# An antibody Fv against a DnaA domain, one replacement at a time

The starting design is an antibody Fv that sits across a helix-and-loop surface of its target, the chromosomal replication initiator DnaA C-terminal domain-containing protein from Actinomycetota.

Target sequence: MTVELAQDVLRDVFPQGEAAEVSIKRIQDLVAERFQLSLDELCGDKRSQAIVYPRQVAMYLSRELTDSSLPKIGKEFGGRDHTTVIHATSKIARLIREDRSVYNLVQELTARVKQVR

Starting design: VH: QVQLQESGPGLVAPSQSLSITCTVSGFPLTLKAVNWVRQPPGKGLEWLGMIKSSGEENYNSALKSRLSISKDNSKSQVFLKMNSLHTDDTARYYCARTYSGEMDYWGQGTTLTVSS VL: DIVLTQSPASLSASVGETVTITCRASGNIEYVLAWYQQKQGKSPQLLVYYAAFLKDGVPSRFSGSGSGTQYSLKINSLQPDDFGSYYCQHDNGEVVTFGGGTKLEIK

Predicted structure:
């Protein structure tokens, strides 16, 4: 075990103040946890609002907080195409402007996604 | 209020190296990729390369041997270096942010003149 | 790498006319095509993404269309502010390619 390895462990405990890198997987995990869904439900083909709304929120955060392309996001959400991602993320963007509770939810999730574990 | 701003030397002699800095604000470099694009006077746009949120670099294959792109996430800066300058490298140099695969915000650009 | 061929290279038109600019890709790009406007002396500005979606704030007189290897930008009822250069662009996730540009001039 080298001195450099010990320093790497300490850096993990004491973050440098930069946002952690964000992945679609991390976004999916946090949204699924927040809405008490399994990852399979979040990314699957069920269409109830209790599942569709969190799925759309997760797509929105993926588009805003990563550098992924629209087809990449769609692939990570059950093989959906880019049009589905555009419509879902546009709907959430509208709801953020219209509904303070949606705005607060997105801000909460954004902050949690950026935190180092 | 996403903003990008390029700064560079303006005038450089042939065979020397170019260093241009893109300073960004309104987004962290850990979330979005940044591209470098140039435009010779009176001509079209030429993509030079990009650096992704992860730090992965991609380059225009015709120019790759002379280009280096790097970044400092904590300073919100992206750097372009180009070696072995020729008068044909005279152009306006832009940095631009990628959003979902498209360049949604561009800097104002900085002009480089390569002249003996 | 994909090569994008724009036509025409230049175009003269009057205010109020409708114009169409085309972009042909050397291979199927599956709607992954953007259009940019560059007014004289200014930076490029995104107009259209994924072939047909307008960026927020872009007037509805602009429209994009196409599929496969053939794409178009249509500008209805040209306004004085629309004159400048137009570029198509493809991004395959690793390499970005621009078309050669179309210069739109006032007649």
């Amino acid at each position: 075990m080298t001195v450099e390895l010990a320093q790497d462990v300490l850096r993990d405990v004491f973050p440098q103040g930069e946002a952690a890198e964000v992945s679609i997987k991390r976004i999916q995990d946090l949204v699924a946890e927040r809405f008490q869904l399994s990852l399979d439900e979040l990314c699957g083909d069920k269409r109830s609002q209790a599942i569709v709304y969190p799925r759309q929120v997760a797509m929105y955060l993926s588009r805003e907080l990563t550098d992924s392309s629209l087809p990449k996001i769609g692939k990570e959400f059950g093989g959906r195409d880019h049009t589905t991602v555009i419509h879902a993320t546009s709907k959430i963007a509208r709801l953020i402007r219209e509904d303070r509770s949606v705005y607060n939810l997105v801000q909460e999730l954004t902050a949690r996604v950026k935190q180092v574990r | 209020q996403v903003q990008l701003q390029e700064s560079g030397p303006g005038l450089v002699a042939p065979s020397q190296s170019l260093s241009i800095t893109c300073t960004v604000s309104g987004f962290p470099l850990t979330l979005k990729a940044v591209n470098w694009v140039r435009q010779p006077p009176g001509k079209g746009l030429e993509w030079l390369g990009m650096i992704k949120s992860s730090g992965e670099e991609n380059y225009n294959s015709a120019l790759k041997s002379r280009l280096s792109i790097s970044k400092d996430n904590s300073k919100s800066q992206v750097f372009l270096k180009m070696n072995s300058l020729h008068t044909d490298d005279t152009a306006r140099y832009y940095c631009a942010r990628t959003y979902s695969g498209e360049m949604d915000y561009w800097g104002q650009g900085t002009t480089l003149t390569v002249s003996s | 790498d994909i090569v994008l061929t724009q036509s025409p290279a230049s175009l003269s038109a009057s205010v109020g006319e409708t114009v169409t600019i085309t972009c042909r890709a050397s291979g199927n790009i599956e709607y992954v095509l953007a259009w940019y406007q560059q007014k004289q002396g200014k930076s490029p500005q995104l107009l259209v993404y994924y072939a047909a979606f307008l960026k927020d704030g872009v007037p509805s007189r602009f429209s994009g269309s196409g599929s496969g290897t053939q794409y178009s930008l249509k500008i209805n009822s040209l306004q004085p502010d629309d004159f400048g250069s137009y570029y198509c662009q493809h991004d395959n996730g690793e390499v970005v390619t621009f078309g050669g540009g179309t210069k739109l001039e006032i007649k």

Binder residues carry H: for the heavy chain or L: for the light chain, and target residues have no prefix. Numbering runs sequentially along each chain rather than by an antibody scheme. All structures and binding outcomes here are computed, with no experiment behind them.

The heavy chain covers the target from R63 to L70, where a helix ends in a loop, and also touches V22. The light chain rests aromatic rings on L70, P71, H82 and I86. Each mutant is built on, and compared with, the best design so far, called the template.

## 1. H:T30N

Q: The first replacement is T to N at position 30 in CDR-H1, where threonine grazes A19 and E21. Is this mutant predicted to bind worse than the template?

A: No, it is about equivalent, so the template stays. The pose shifts, asparagine brushes A19 and A20, and L:F53 picks up T83. One small polar side chain seems as good as the other at this edge.

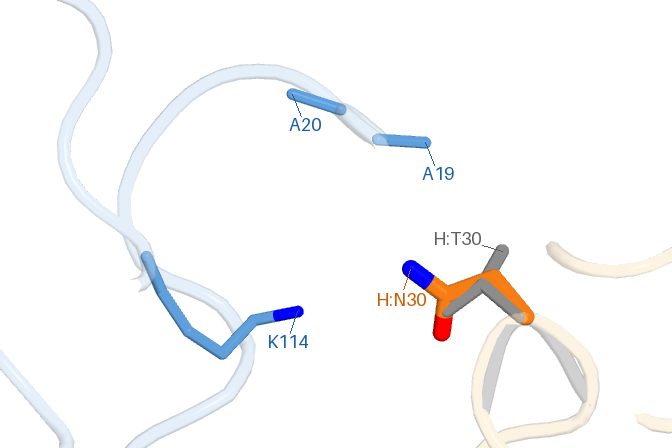
H:T30N near A19, A20 and K114, with the old binder overlaid on the new pose, the old side chain gray, the new one orange and target residues blue. Dashes in these pictures mark polar contacts in a single prediction; the text counts only contacts that most of the models share.

## 2. H:L31S

Q: H:L31 lies against V22 and L65, and its backbone hydrogen-bonds to that of D67. What happens to predicted binding with L to S at position 31?

A: It likely stays put, and leucine remains. Serine loses V22 but keeps L65 and the backbone bond, which suggests that leucine's extra carbons contribute little.

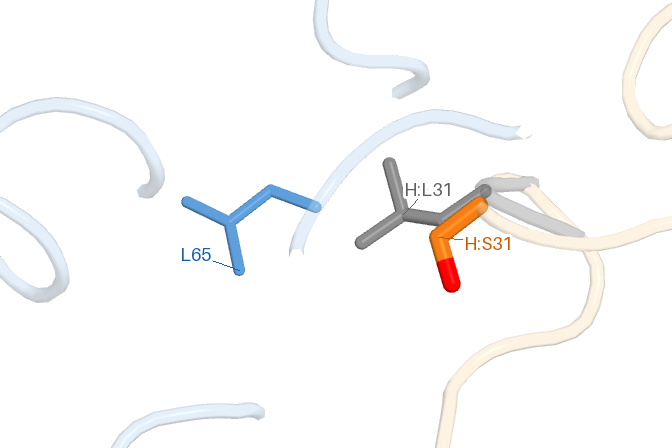
H:L31S beside L65, with the old binder overlaid on the new pose.

## 3. L:Y50G

Q: In CDR-L2, L:Y50 rests on L70, P71 and H82. Does Y to G at position 50 improve the modelled fit?

A: No, predicted binding is essentially unchanged, and the template stands. Glycine only skims H82 and I86. As the pose shifts, H:A33 replaces H:S53 in packing against D67, and L:V32 settles on P71. This rearrangement may make up for the missing ring.

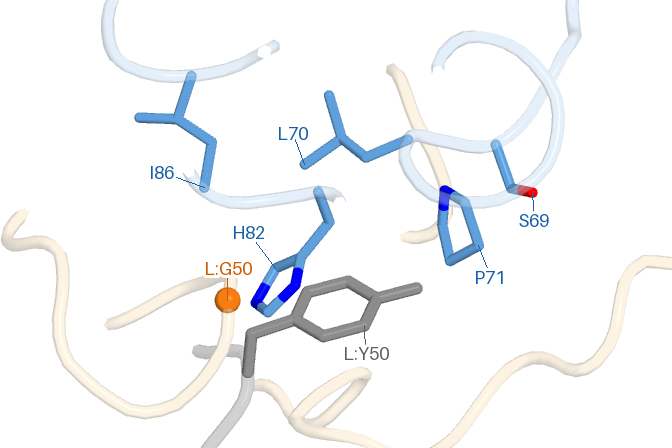
L:Y50G with S69, L70, P71, H82 and I86.

## 4. H:S54Y

Q: H:S54 in CDR-H2 makes only glancing contact with E21. True or false: S to Y at position 54 would favor binding in the model.

A: False; predicted binding is about the same, so serine stays. In a shifted pose, tyrosine leans on E21 and hydrogen-bonds to the V22 backbone. These contacts may be too exposed to water to add much.

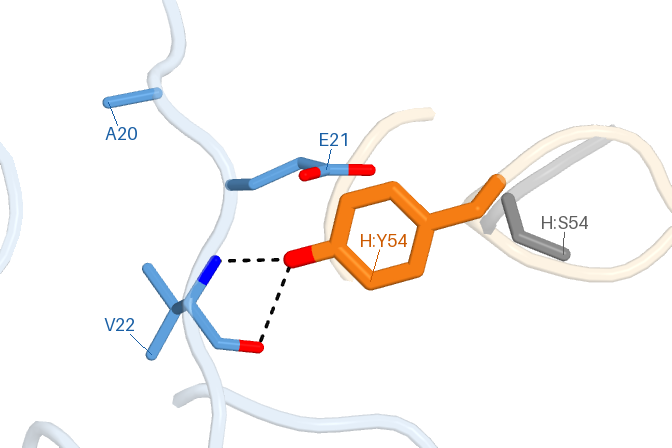
H:S54Y near A20, E21 and V22, with the old binder overlaid on the new pose.

## 5. H:G101D

Q: H:G101 in CDR-H3 has no lasting contact with the target. True or false: G to D at position 101 would boost predicted affinity.

A: True, predicted affinity goes up, and this mutant becomes the template. Aspartate sits against S69 and hydrogen-bonds to the L70 backbone. The pose shifts too: H:E102 forms a salt bridge with R63, H:P28 meets F14 and L:Y50 reaches I86, while H:L31 leaves V22.

A carboxylate is a good partner for an exposed backbone NH, which probably explains part of the gain. Replacing flexible glycine may also steady the loop.

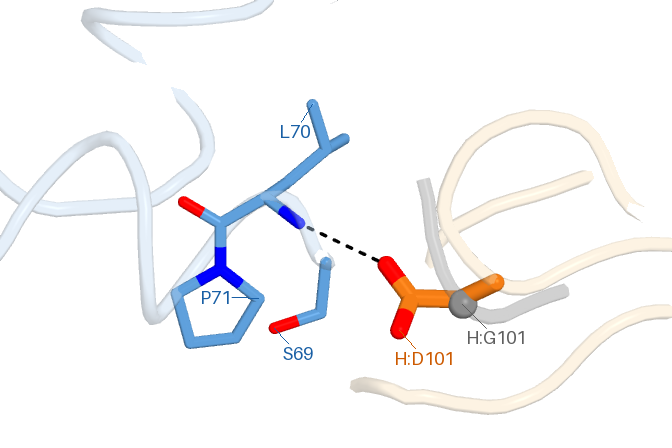
H:G101D with S69, L70 and P71.

## 6. L:F53H

Q: L:F53 in CDR-L2 now covers T83 and I86. With F to H at position 53, is the mutant predicted to bind worse?

A: No, it is roughly equal, and phenylalanine is kept. Histidine gives up T83 but still lies on I86, so a smaller, more polar ring appears sufficient.

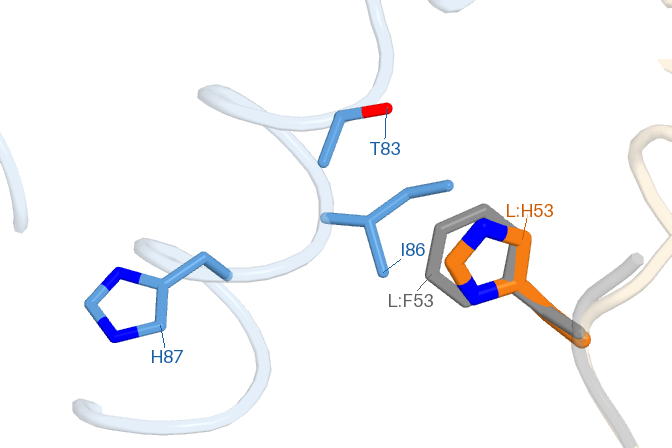
L:F53H with T83, I86 and H87.

## 7. H:Y105T

Q: At the end of CDR-H3, H:Y105 just brushes E4. What does Y to T at position 105 do to predicted binding?

A: It likely holds level, leaving the template as it is. Threonine makes no persistent target contact, and H:L31 regains V22. The touch on E4 looks dispensable.

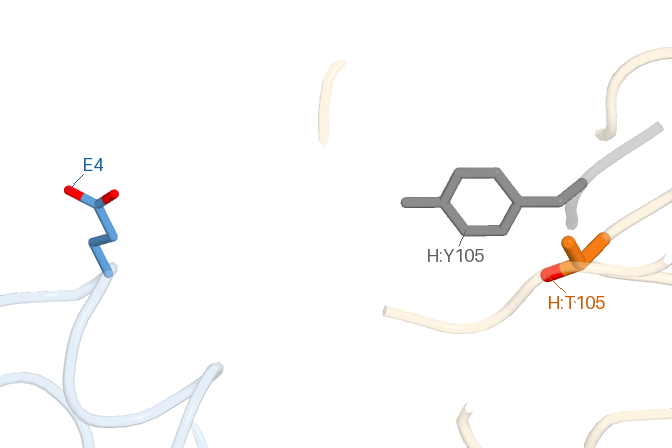
H:Y105T near E4.

## 8. H:R97Y

Q: H:R97, at the base of CDR-H3, has only a faint contact with Q7. Does R to Y at position 97 improve predicted complementarity?

A: No, predicted binding worsens sharply, and the mutant is dropped. It has no reliable pose, and so faint a contact cannot explain the loss. Arginine here often braces CDR-H3 in antibodies, so tyrosine may disturb the loop's shape.

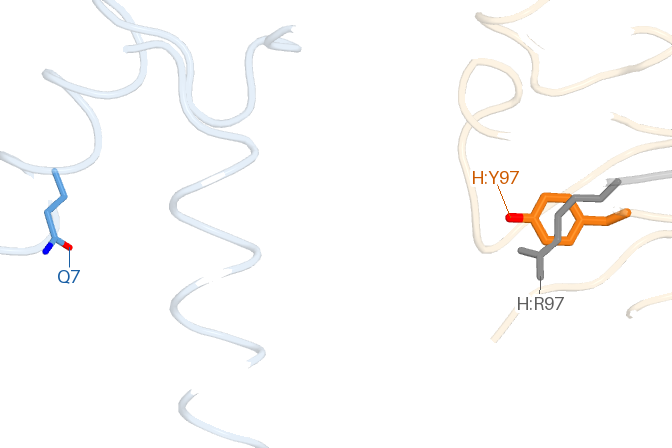
H:R97Y near Q7.

## 9. H:F27Q

Q: H:F27 in CDR-H1 does not consistently touch the target. True or false: relative to the template, F to Q at position 27 would favor predicted binding.

A: False; it makes little difference, and the template is retained. Glutamine also stays clear of the target. The salt bridge between H:E102 and R63 disappears, suggesting that it is not essential.

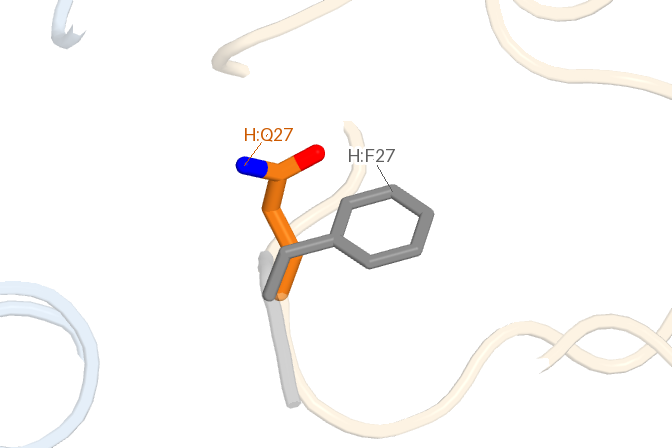
H:F27Q, with no target residue close enough to draw.

## 10. L:Y31F

Q: In CDR-L1, L:Y31 presses against H82. True or false: Y to F at position 31 would raise predicted affinity.

A: False; predicted affinity stays level, so tyrosine remains. Phenylalanine makes the same contact with H82, and the hydroxyl apparently adds little.

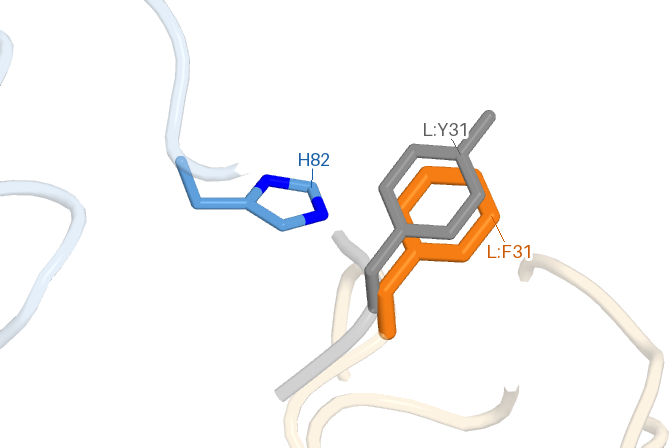
L:Y31F beside H82.

## 11. H:Y99V

Q: H:Y99 in CDR-H3 lies along R63 and E64 and hydrogen-bonds to E64. Is the mutant with Y to V at position 99 a worse binder in the prediction?

A: Yes, far worse, and it is set aside. The model cannot place it with confidence. Valine is short and has no hydroxyl, so it probably can neither cover these long side chains nor bond to E64. The mutant does not separate those two losses.

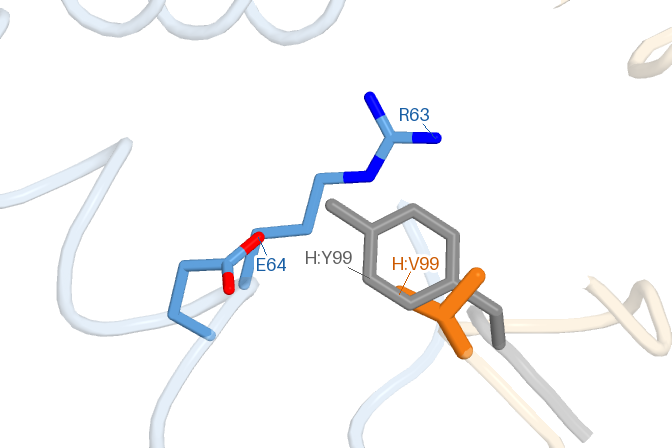
H:Y99V with R63 and E64.

## 12. L:V32F

Q: L:V32 in CDR-L1 lightly touches P71. How does predicted binding respond to V to F at position 32?

A: It likely goes down, so valine stays. Phenylalanine does pack against P71 and H82, but L:Y31 loses H82. L:Y50 leaves L70, instead touching T83 and hydrogen-bonding to H82, and H:P28 loses F14. The new ring seems to crowd its neighbors, at a cost its own contacts do not repay.

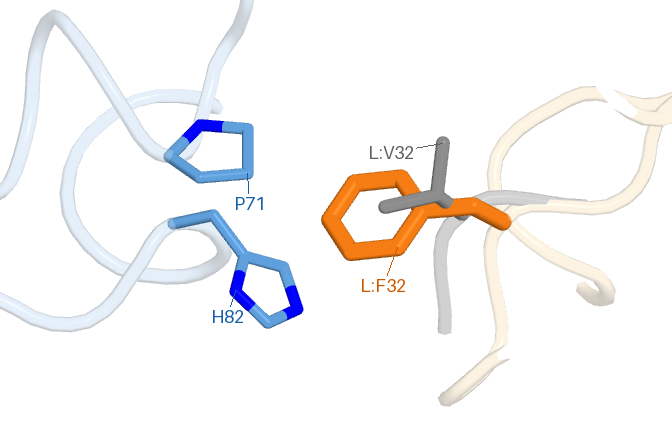
L:V32F with P71 and H82.

## 13. L:Y31T

Q: Back at L:Y31, the ring resting on H82, does Y to T at position 31 improve the modelled interface?

A: No, predicted binding is much the same, and the template is unchanged. Threonine hydrogen-bonds to H82, L:Y50 bonds to the L70 backbone, and H:P28 loses F14. Taken with the phenylalanine mutant, this suggests that H82 accepts either a ring or a small polar partner.

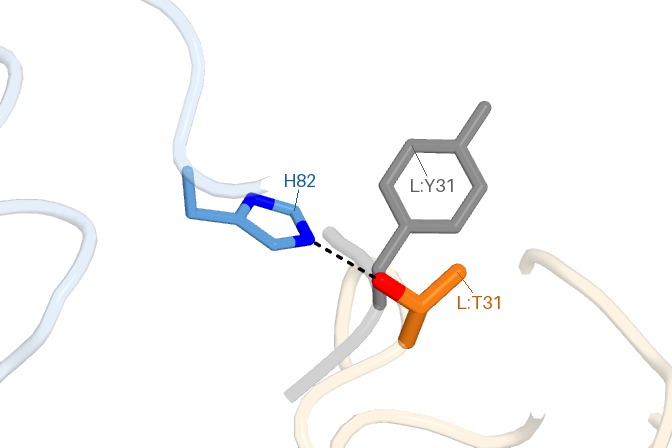
L:Y31T beside H82.

## 14. H:S100E

Q: H:S100 in CDR-H3 hydrogen-bonds to R63 and nestles against L70. True or false: S to E at position 100 would favor binding in the model.

A: False; it strongly disfavors predicted binding, and serine is kept. No dependable pose emerges. Glutamate might look like a natural partner for R63, but the space probably cannot take a longer, charged side chain next to hydrophobic L70.

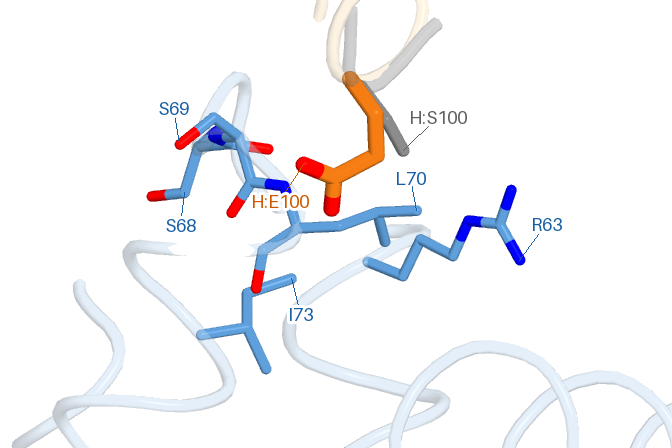
H:S100E overlaid on the template's pose, with R63, S68, S69, L70 and I73.

## 15. H:K32Q

Q: H:K32 in CDR-H1 hydrogen-bonds to the backbone of R63, E64 and T66. True or false: K to Q at position 32 would boost predicted affinity.

A: False; predicted affinity falls steeply, and the mutant is discarded with its pose unresolved. A helix's C-terminal end exposes backbone carbonyls that suit lysine's positive amine. Shorter, neutral glutamine presumably cannot cap them in the same way.

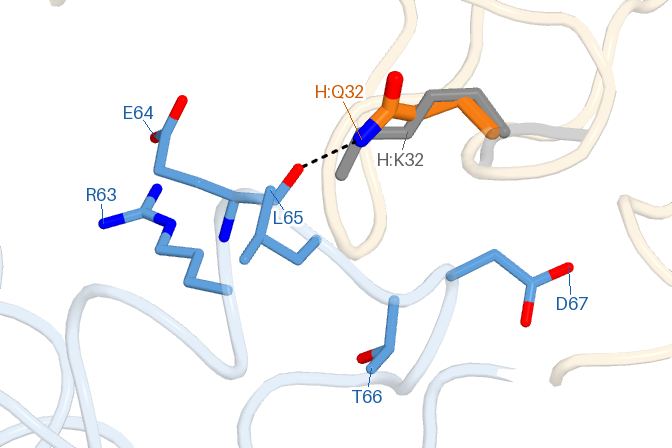
H:K32Q with R63, E64, L65, T66 and D67.

## 16. H:L31F

Q: In the current template, H:L31 contacts F14 and L65 and keeps its backbone bond to D67. With L to F at position 31, is the mutant predicted to bind worse?

A: No, it is predicted to bind better, and it becomes the template. Phenylalanine packs among A19, V22, L65 and K114, with the D67 bond intact. H:P28 moves from F14 to A19, while H:T30 hydrogen-bonds to the A19 backbone and touches E21. The H:E102 salt bridge and the contact between L:Y50 and I86 are lost.

Serine matched leucine in the starting design, so leucine may never have filled this largely hydrophobic patch. The broader ring seems to span it and bring the target's A19 loop against CDR-H1.

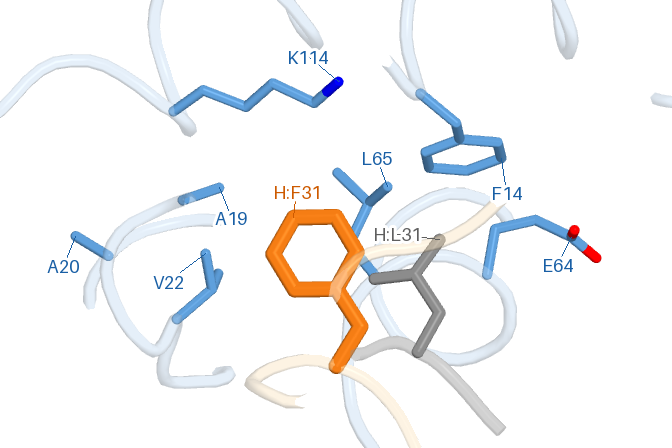
H:L31F with F14, A19, V22, L65 and K114.

## 17. H:F27E

Q: H:F27 still has no stable target contact. What happens to predicted binding with F to E at position 27?

A: It likely goes down, and phenylalanine stays. Glutamate makes no stable contact either, so the contacts offer no explanation. Glutamine was tolerated, though on an earlier template. Negative charge may be unwelcome here, or CDR-H1 may now depend more on the ring for support.

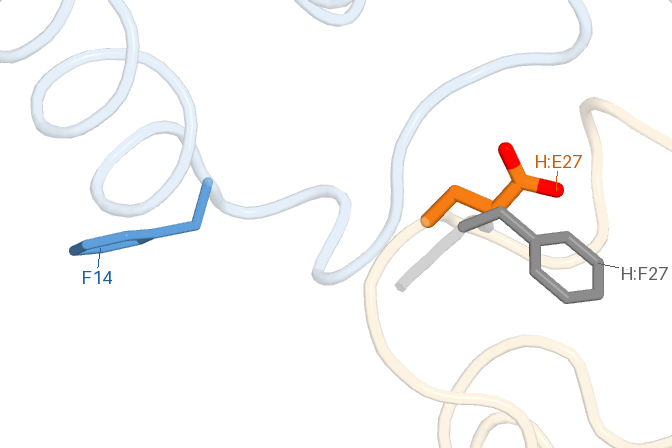
H:F27E near F14.

## What this target wants

The best design carries H:G101D and H:L31F. Its modelled interface is confident, and it is predicted to bind far better than the starting design.

Final design: VH: QVQLQESGPGLVAPSQSLSITCTVSGFPLTFKAVNWVRQPPGKGLEWLGMIKSSGEENYNSALKSRLSISKDNSKSQVFLKMNSLHTDDTARYYCARTYSDEMDYWGQGTTLTVSS VL: DIVLTQSPASLSASVGETVTITCRASGNIEYVLAWYQQKQGKSPQLLVYYAAFLKDGVPSRFSGSGSGTQYSLKINSLQPDDFGSYYCQHDNGEVVTFGGGTKLEIK

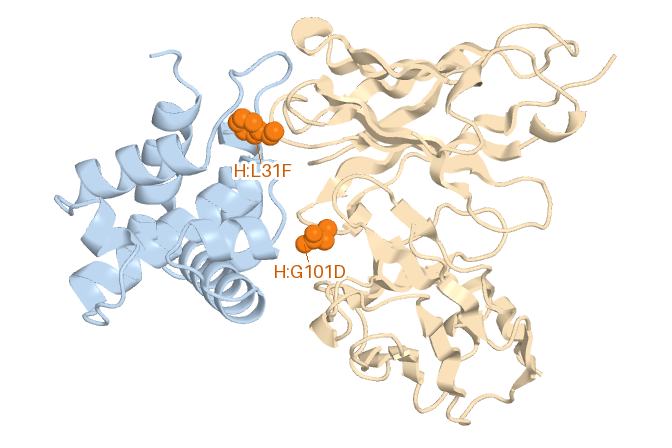
The whole final complex, with the target pale blue, the binder pale orange and the side chains that differ from the start as orange spheres.

The predictions favor a heavy-chain grip on the target from R63 to L70. That means lysine at H:32 to cap the helix end, tyrosine at H:99 over R63 and E64, a small serine at H:100 between R63 and L70, and aspartate at H:101 facing the L70 backbone. Beside these, they favor phenylalanine at H:31 to span A19, V22, L65 and K114. H:S53 keeps its hydrogen bonds to D67 but was never varied.

The light-chain side looks more forgiving, with single replacements tolerated at L:31, L:50 and L:53, provided L:32 stays small. The predictions argue against shortening H:K32 or H:Y99, putting glutamate at H:100 or H:27, and trading H:R97 for tyrosine. Residues that hardly touch the target can still matter, and extra contacts do not always improve predicted binding.